User: Which part of the target's surface does the binder cover?

Advisor: The target is a RelE/ParE family toxin from a type II toxin-antitoxin system of the Terrabacteria group. The modelled site is mostly loops, with some strand residues, drawn from the middle of the chain and a stretch near its C-terminus. All structures and outcomes here are computed predictions, judged at the interface, and none is measured.

User: The binder is a nanobody, numbered sequentially along its chain, and every swap is made in it.

The target sequence is: MRRVSFCEEARAEFDEALAFYTAERVSLGEAFVAAVESATQRAQRHPESAPVIRGRVRWMHVERFPFSVFYSLVDDSIRVLAVAHERRRPFYWFSRR

The starting nanobody is: QVQLQESGGGLVQAGGSLRLSCKASGIIFRNVQTTWYRQAPGKERELVALINLGGQTGTVDSVKGRFTISRDNVQNTVYLEMNNLKPEDTAVYYCNAIDFRRSKQYWGQGTQVTVSS

Predicted starting complex, target first:
């Protein structure tokens, strides 16, 4: 099973969104976590089926939430570069590693 | 059925301008993220410009200031305005639409842009 790691900025984005949804309702925060995990698991199983945005960076939609996970493949690992709200400025995460 | 059709490509001299259009059937561009990609001979397909659901746009550095992506929600059409064209802009240009909620991606057939010296 491929490992998943988050860059610092992506972890911060995840934590911020989680806090936002949890403040609305704990079960909504739990659903957000599950949806992000599902997106990363789909990326692990079919890493090359997802659309390429730039270079080796691909994305997976976070189901039922207005977010996408942007990731790159590094050897046998998934590196999450962004947990991005769909209305954020395009390419704001391009410098991340 | 979702179909994307690019048009507006052609042969142009360096320094010239072209406007590419992408028309859609079966989807509404306001509900999807639209991206222009290009592929030069012997090269990998590369992202050029993107417009998101909120109407925010972005371009890659190599075309920044020269290319502009826009969306006309009434005509259900996405455009790529290309100015100050250079020979290295020669490629087949593809329209791409991503429906995030359905996890679907659609491609057009592409339109050739050739920039001569």
């Amino acid at each position: 099973m491929r490992r998943v790691s988050f860059c610092e900025e992506a972890r911060a984005e995840f934590d911020e969104a989680l806090a936002f949804y949890t403040a609305e309702r704990v079960s909504l925060g739990e659903a957000f976590v599950a949806a992000v995990e599902s997106a990363t698991q789909r990326a692990q199983r079919h890493p090359e089926s997802a659309p390429v945005i730039r270079g080796r960076v691909r994305w997976m939609h976070v189901e039922r939430f207005p977010f996408s996970v942007f990731y790159s493949l590094v050897d046998d690992s998934i590196r999450v570069l962004a947990v991005a709200h769909e209305r954020r400025r395009p390419f704001y995460w391009f410098s991340r590693r | 059925q979702v179909q994307l059709q690019e048009s507006g490509g052609g042969l142009v001299q360096a320094g010239g301008s072209l406007r590419l259009s992408c028309k859609a059937s079966g989807i509404i561009f306001r509900n999807v993220q639209t991206t222009w990609y290009r592929q030069a001979p012997g090269k990998e397909r590369e992202l050029v410009a993107l417009i998101n659901l909120g109407g925010q746009t972005g371009t890659v550095d190599s075309v920044k200031g020269r290319f502009t992506i826009s969306r006309d929600n009434v005509q259900n059409t996405v455009y790529l305005e290309m100015n100050n064209l250079k020979p290295e802009d020669t490629a087949v240009y593809y329209c791409n639409a991503i429906d995030f909620r359905r996890s679907k991606q659609y491609w057009g057939q592409g339109t050739q842009v050739t920039v001569s010296s």

What does L53I/I98Y do?

Advisor: The variant is predicted to bind better and becomes the best design so far. The starting nanobody cannot be placed reliably on the target, whereas now I53 in CDR2 rests against the target's E86 and Y98 in CDR3 against its H61. A tyrosine ring may suit the flat histidine, but the two swaps share the credit.

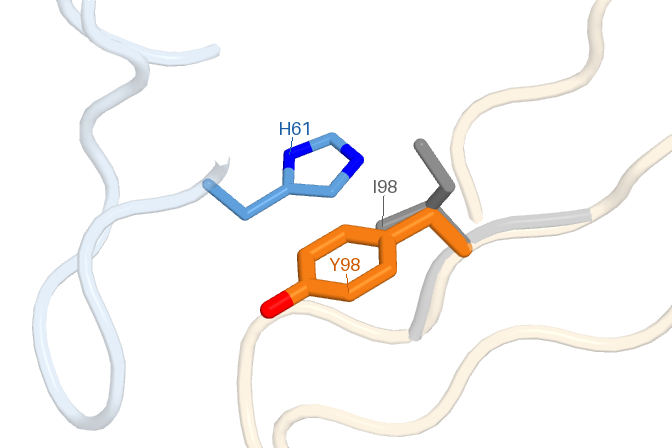
I98Y beside the target's H61, with the old binder laid onto the new pose, the old side chain gray, the new one orange and target residues blue. Only one of the repeated predictions is pictured each time, with dashes for its possible hydrogen bonds; the description keeps to bonds found in a majority of the models.

User: With those two kept, what about G58F in CDR2?

Advisor: Predicted binding is much worse. G58 only grazes the target's P90 and F91, and with phenylalanine the model finds no dependable placement. There may be no room for a ring, or the backbone may need glycine's flexibility.

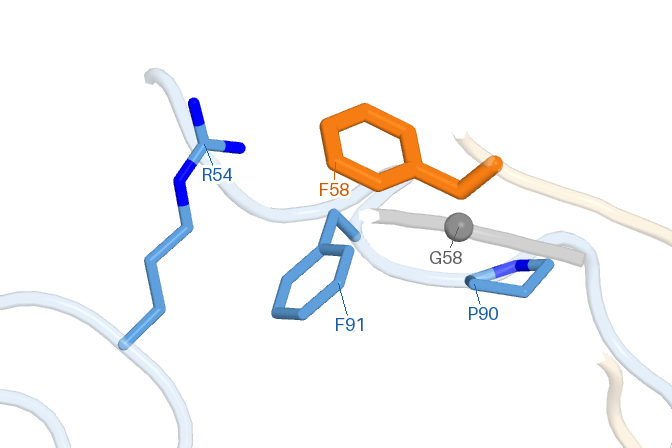
G58F near the target's R54, P90 and F91.

User: And Q56E, also in CDR2?

Advisor: It is predicted to bind worse. Both side chains lie against the target's R89, but glutamate forms no salt bridge with it. The binder's N52 even gains a hydrogen bond to the target's R87 backbone, so the contacts don't explain the decline.

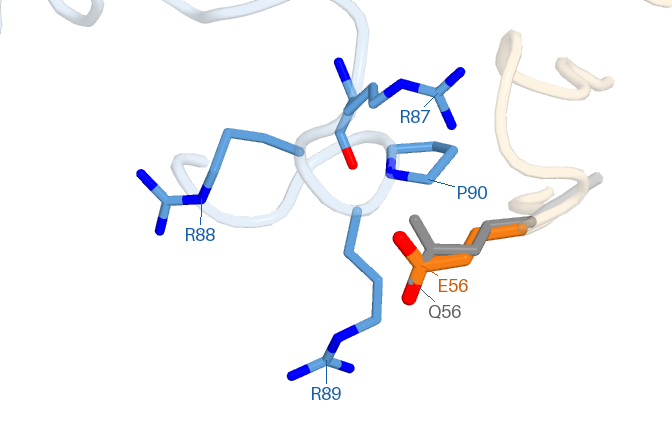
Q56E alongside the target's R87, R88, R89 and P90.

User: What happens with Y98L?

Advisor: The prediction is for much worse binding. The tyrosine that meets the target's H61 is gone, and the pose becomes uncertain. Since the starting design, with isoleucine here, is also hard to place, a branched aliphatic side chain seems a poor substitute for the ring.

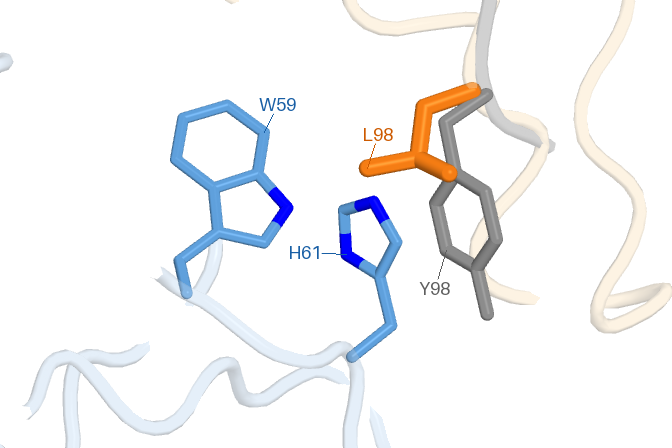
Y98L laid onto the earlier design's pose, near the target's W59 and H61.

User: How does I53L/Q56F/Y98L/K104R fare?

Advisor: This variant is expected to bind much worse. It alters the residues touching the target's E86, R89 and H61, plus K104 in CDR3, which has no consistent partner, and no reliable complex emerges. Y98L does that alone, so little can be said about the other swaps.

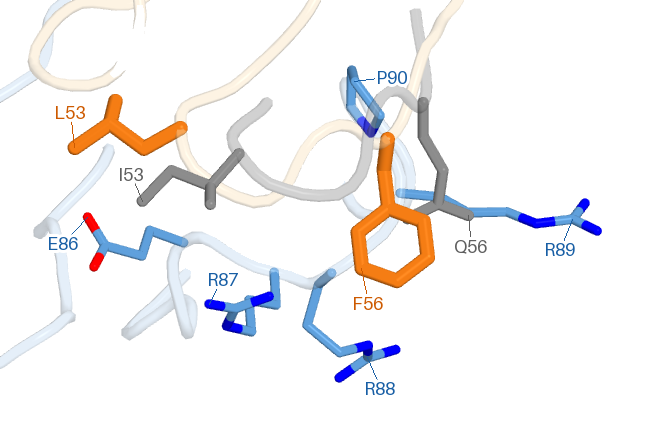
Q56F and I53L by the target's stretch from E86 to P90.

User: What about G58L?

Advisor: Modelled binding is much worse. Glycine's light contact with the target's P90 and F91 gives way to an unsettled pose, as it does with phenylalanine. The difficulty therefore appears to extend beyond aromatic rings.

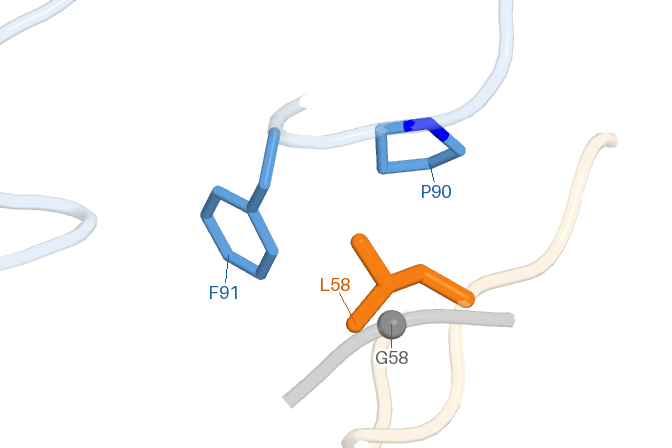
G58L next to the target's P90 and F91.

User: What does F100W do in CDR3?

Advisor: It is predicted to bind better, giving a new best design so far. F100 sits against the target's P66, F67 and E86. W100 covers R64, F65 and P66, hydrogen-bonds to E86 and makes a backbone-to-backbone hydrogen bond with R64. The larger indole, which also offers an NH donor, plausibly fits this loop more fully. Elsewhere, the binder's N52 bonds to the target's R87 backbone, and its Q105 reaches H61.

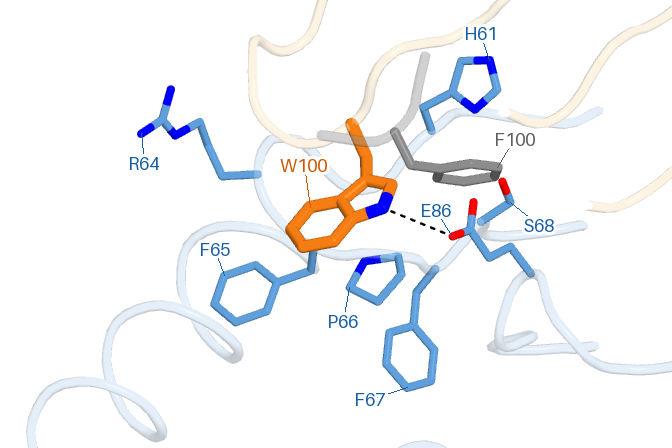
F100W among the target's H61, R64, F65, P66 and E86.

User: With W100 carried forward, how about G54L/T57M/G58E/T59A?

Advisor: Much worse binding is predicted. These CDR2 positions originally skim the target's R87, P90 and F91, and after the swaps the nanobody has no clear placement. Losing G58 is a reasonable suspect, though four changes at once leave the cause open.

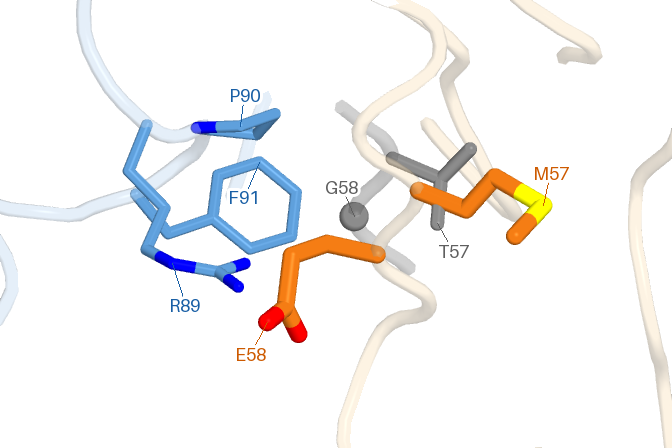
G58E and T57M near the target's R89, P90 and F91.

User: And G54T/S103R?

Advisor: The pair is predicted to bind much worse. T54 makes fuller contact with the target's R87 than glycine does. In CDR3, S103 touches the target's E63 and hydrogen-bonds to the R64 backbone. R103 trades that bond for a salt bridge with E63, but brings its positive charge close to R64. Repulsion and the lost bond may outweigh the bridge, although T54 could contribute too.

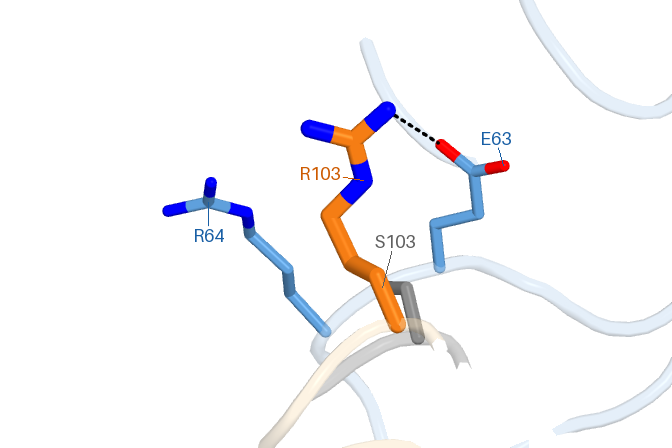
S103R beside the target's E63 and R64.

User: What comes of I53T/G58Y/Y98P/S103I?

Advisor: Binding comes out much worse in the prediction, without a trustworthy pose. The swaps replace I53 against the target's E86 and R87, G58 by P90 and F91, the ring at H61 and the serine bonded to R64. Any of them could be responsible.

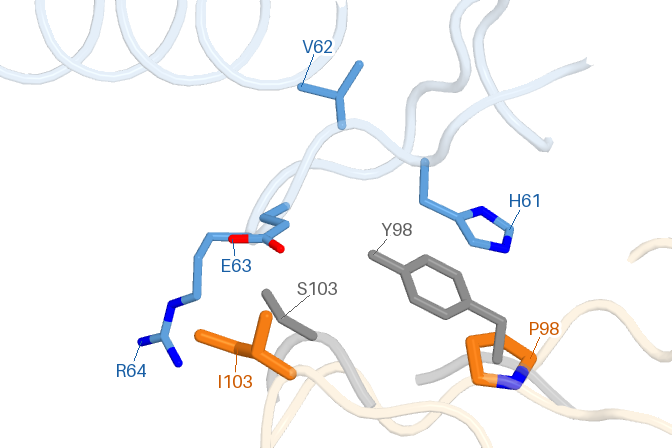
S103I and Y98P laid onto the earlier design's pose, by the target's H61 to R64.

User: How about T59I/S103P?

Advisor: This one is modelled as binding much worse, and its position on the target is unclear. T59 has only marginal contact with the target's F91, whereas S103 holds a hydrogen bond to the R64 backbone. Proline lacks both a hydroxyl and a backbone NH, making it the likelier cause, though it isn't isolated.

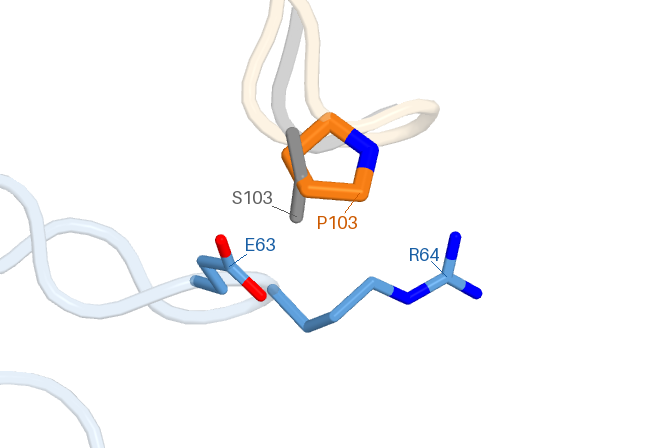
S103P laid onto the earlier design's pose, near the target's E63 and R64.

User: What does S103K do alone?

Advisor: It is predicted to bind much worse. Lysine could in principle pair with the target's E63, but the model can no longer seat the nanobody. This suggests that serine's small size and its bond to the R64 backbone matter more than a complementary charge.

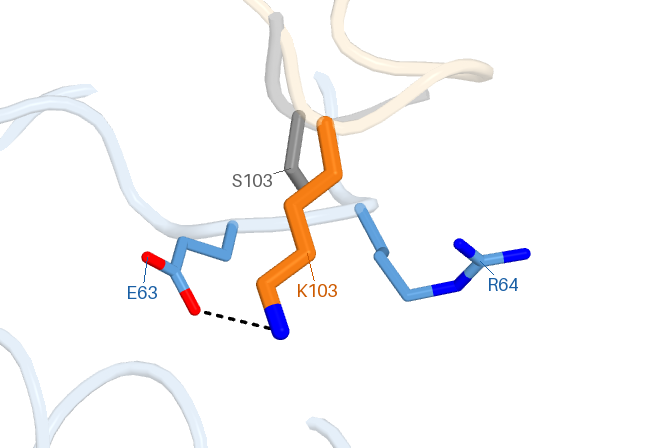
S103K with the target's E63 and R64.

User: And T59V?

Advisor: Predicted binding is about the same, so the best design so far stands. Valine resembles threonine in shape and brushes the target's F91 just as lightly. The hydroxyl seems to add little.

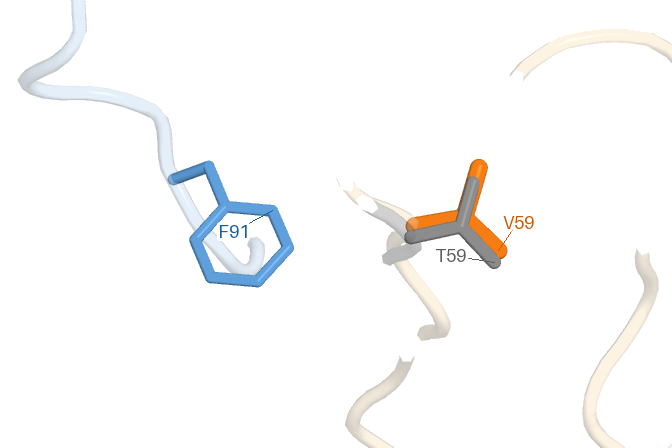
T59V near the target's F91.

User: What happens with L50D/G58S/S103E/Q105E?

Advisor: The variant is expected to bind much worse, and it adopts a different pose. The original residues meet the target's W59, P90, F91, E63, R64 and H61. Now D50 and S58 lie by the target's M1, E103 bonds to S5 and pairs with R11, and E105 pairs with R3. The added acids find partners near the N-terminus, but these apparently don't make up for the contacts left behind.

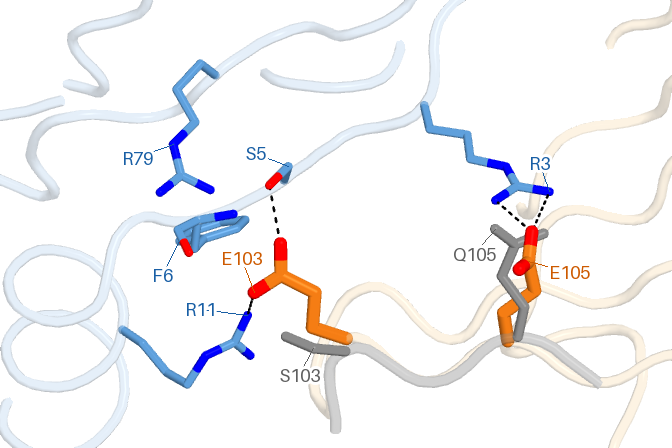
S103E and Q105E near the target's R3, S5 and R11, with the old binder laid onto the new pose.

User: How does Q33R/I53L/G54A/T59V fare?

Advisor: It is predicted to bind better, and all four swaps enter the best design so far. In CDR1, Q33 simply leans on the target's W59. R33 keeps that contact and adds a hydrogen bond to H61 and a salt bridge with E86, which suits its long, positively charged side chain. L53, the starting residue restored, still touches E86 and R87 and gains a backbone-to-backbone bond with E86. A54 sits more closely against R87, while V59 still just grazes F91.

The binder's L50 shifts from the target's W59 to F91, and W100 loses its two hydrogen bonds. R33 is an appealing explanation for the net gain, but only T59V appears alone, and it makes no real difference.

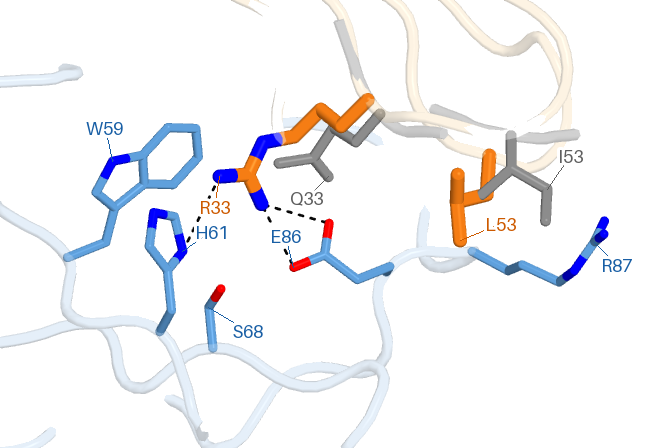
Q33R and I53L among the target's W59, H61, E86 and R87.

User: From there, what does N31D/Q56Y/Y98F/W100F do?

Advisor: Predicted binding becomes much worse. Position 31 in CDR1 has no lasting contact either way, and F98 still meets the target's H61. Y56 stays against R89 but lacks glutamine's hydrogen bond to its backbone. F100 reaches only P66, where tryptophan also covers R64 and F65. The binder's N52 moves a backbone bond from R87 to E86, and L53 stops resting against E86. The smaller ring at 100 probably contributes, given the result of F100W alone.

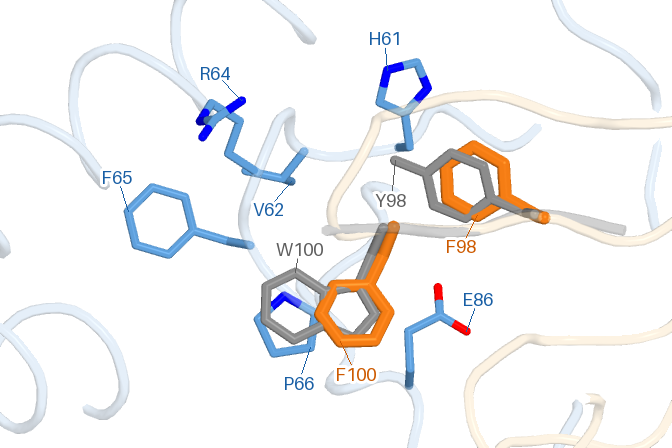
W100F and Y98F near the target's H61, R64, F65 and P66.

User: What about L50A/N52S in CDR2?

Advisor: The model has it binding worse. L50 touches the target's P90 and F91, while alanine reaches only P90. N52 hydrogen-bonds to the backbones of R87 and R88, while serine keeps only the R87 bond, though it also touches P90. Both shorter side chains give something up, and either could account for the decline.

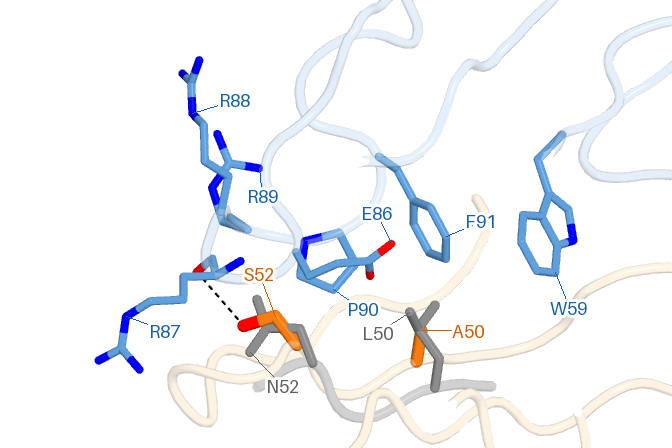
N52S and L50A by the target's R87, R88, P90 and F91.

User: And T35N/L50F/T57Y/G58L?

Advisor: It is predicted to bind much worse, with no convincing pose. T35 in CDR1 lies at the edge of the target's W59, and the other three swaps add bulk around P90 and F91. Crowding is plausible, and G58L alone has the same effect in an earlier design.

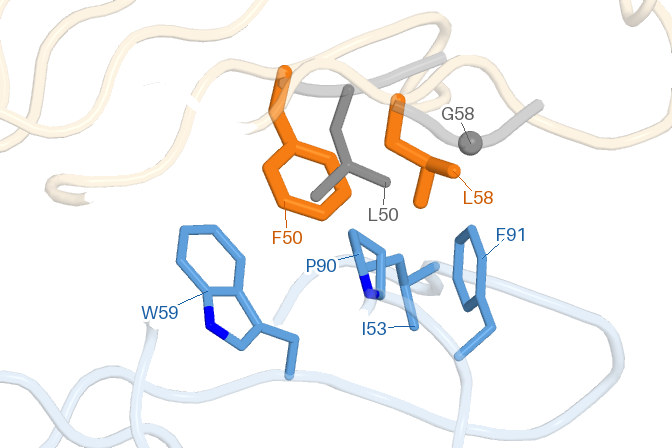
L50F and G58L near the target's W59, P90 and F91.

User: What does R33E/L50I/N52Q/Y98K do?

Advisor: The prediction is much worse binding, and the nanobody cannot be placed with confidence. R33E puts an acid where arginine pairs with the target's E86, and Y98K removes the ring at H61. The other swaps reshape the residues meeting P90, F91 and the R87 and R88 backbones. Charge repulsion may contribute, but the effects can't be separated.

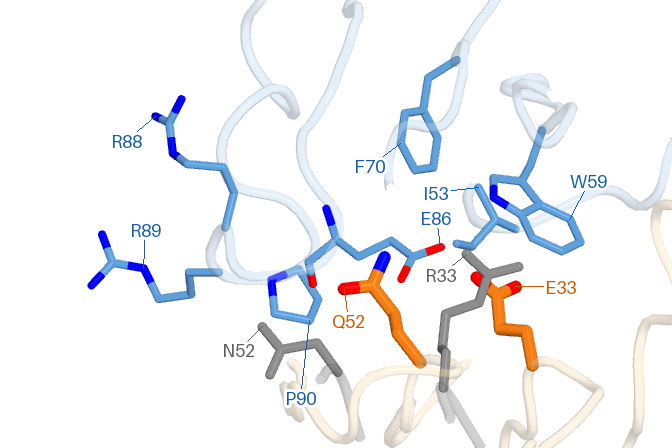
N52Q and R33E near the target's W59, E86, R88 and P90.

User: Which design is best overall?

Advisor: The one carrying Q33R/G54A/T59V/I98Y/F100W relative to the start, with leucine back at 53. It is predicted to bind much better than the starting nanobody, with moderate confidence in the modelled interface.

Its sequence is: QVQLQESGGGLVQAGGSLRLSCKASGIIFRNVRTTWYRQAPGKERELVALINLAGQTGVVDSVKGRFTISRDNVQNTVYLEMNNLKPEDTAVYYCNAYDWRRSKQYWGQGTQVTVSS

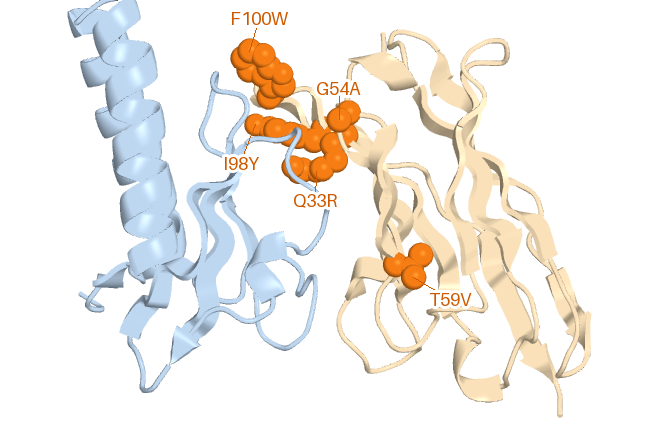
The whole final complex, with the target pale blue, the binder pale orange and side chains that differ from the start as orange spheres.

User: So what does this target want from a binder?

Advisor: The predictions favor a ring at binder position 98 against the target's H61, tryptophan at 100 across R64 to P66, and a small serine at 103 bonded to the R64 backbone. Along with glycine at 58, these have the clearest support from single swaps. Glutamine at 56, by the target's R89, is also preferred to glutamate.

With support only from combined swaps, they favor arginine at 33 linking the target's W59, H61 and E86, leucine at 50 against P90 and F91, and asparagine at 52 bonding to the R87 and R88 backbones. L53 and A54 fit against R87, and position 59 accepts threonine or valine. The binder's framework also contributes in the model, though no variant probes it: Y37 meets the target's P51, L47 lies against I53, W59 and F91, and E44 and D61 pair with R58 and R54.

The predictions argue against bulk at 58, leucine at 98 and long basic side chains at 103. They also caution against adding a charge just because an opposite one is nearby, since shape and bonds to the target's backbone appear to count for at least as much.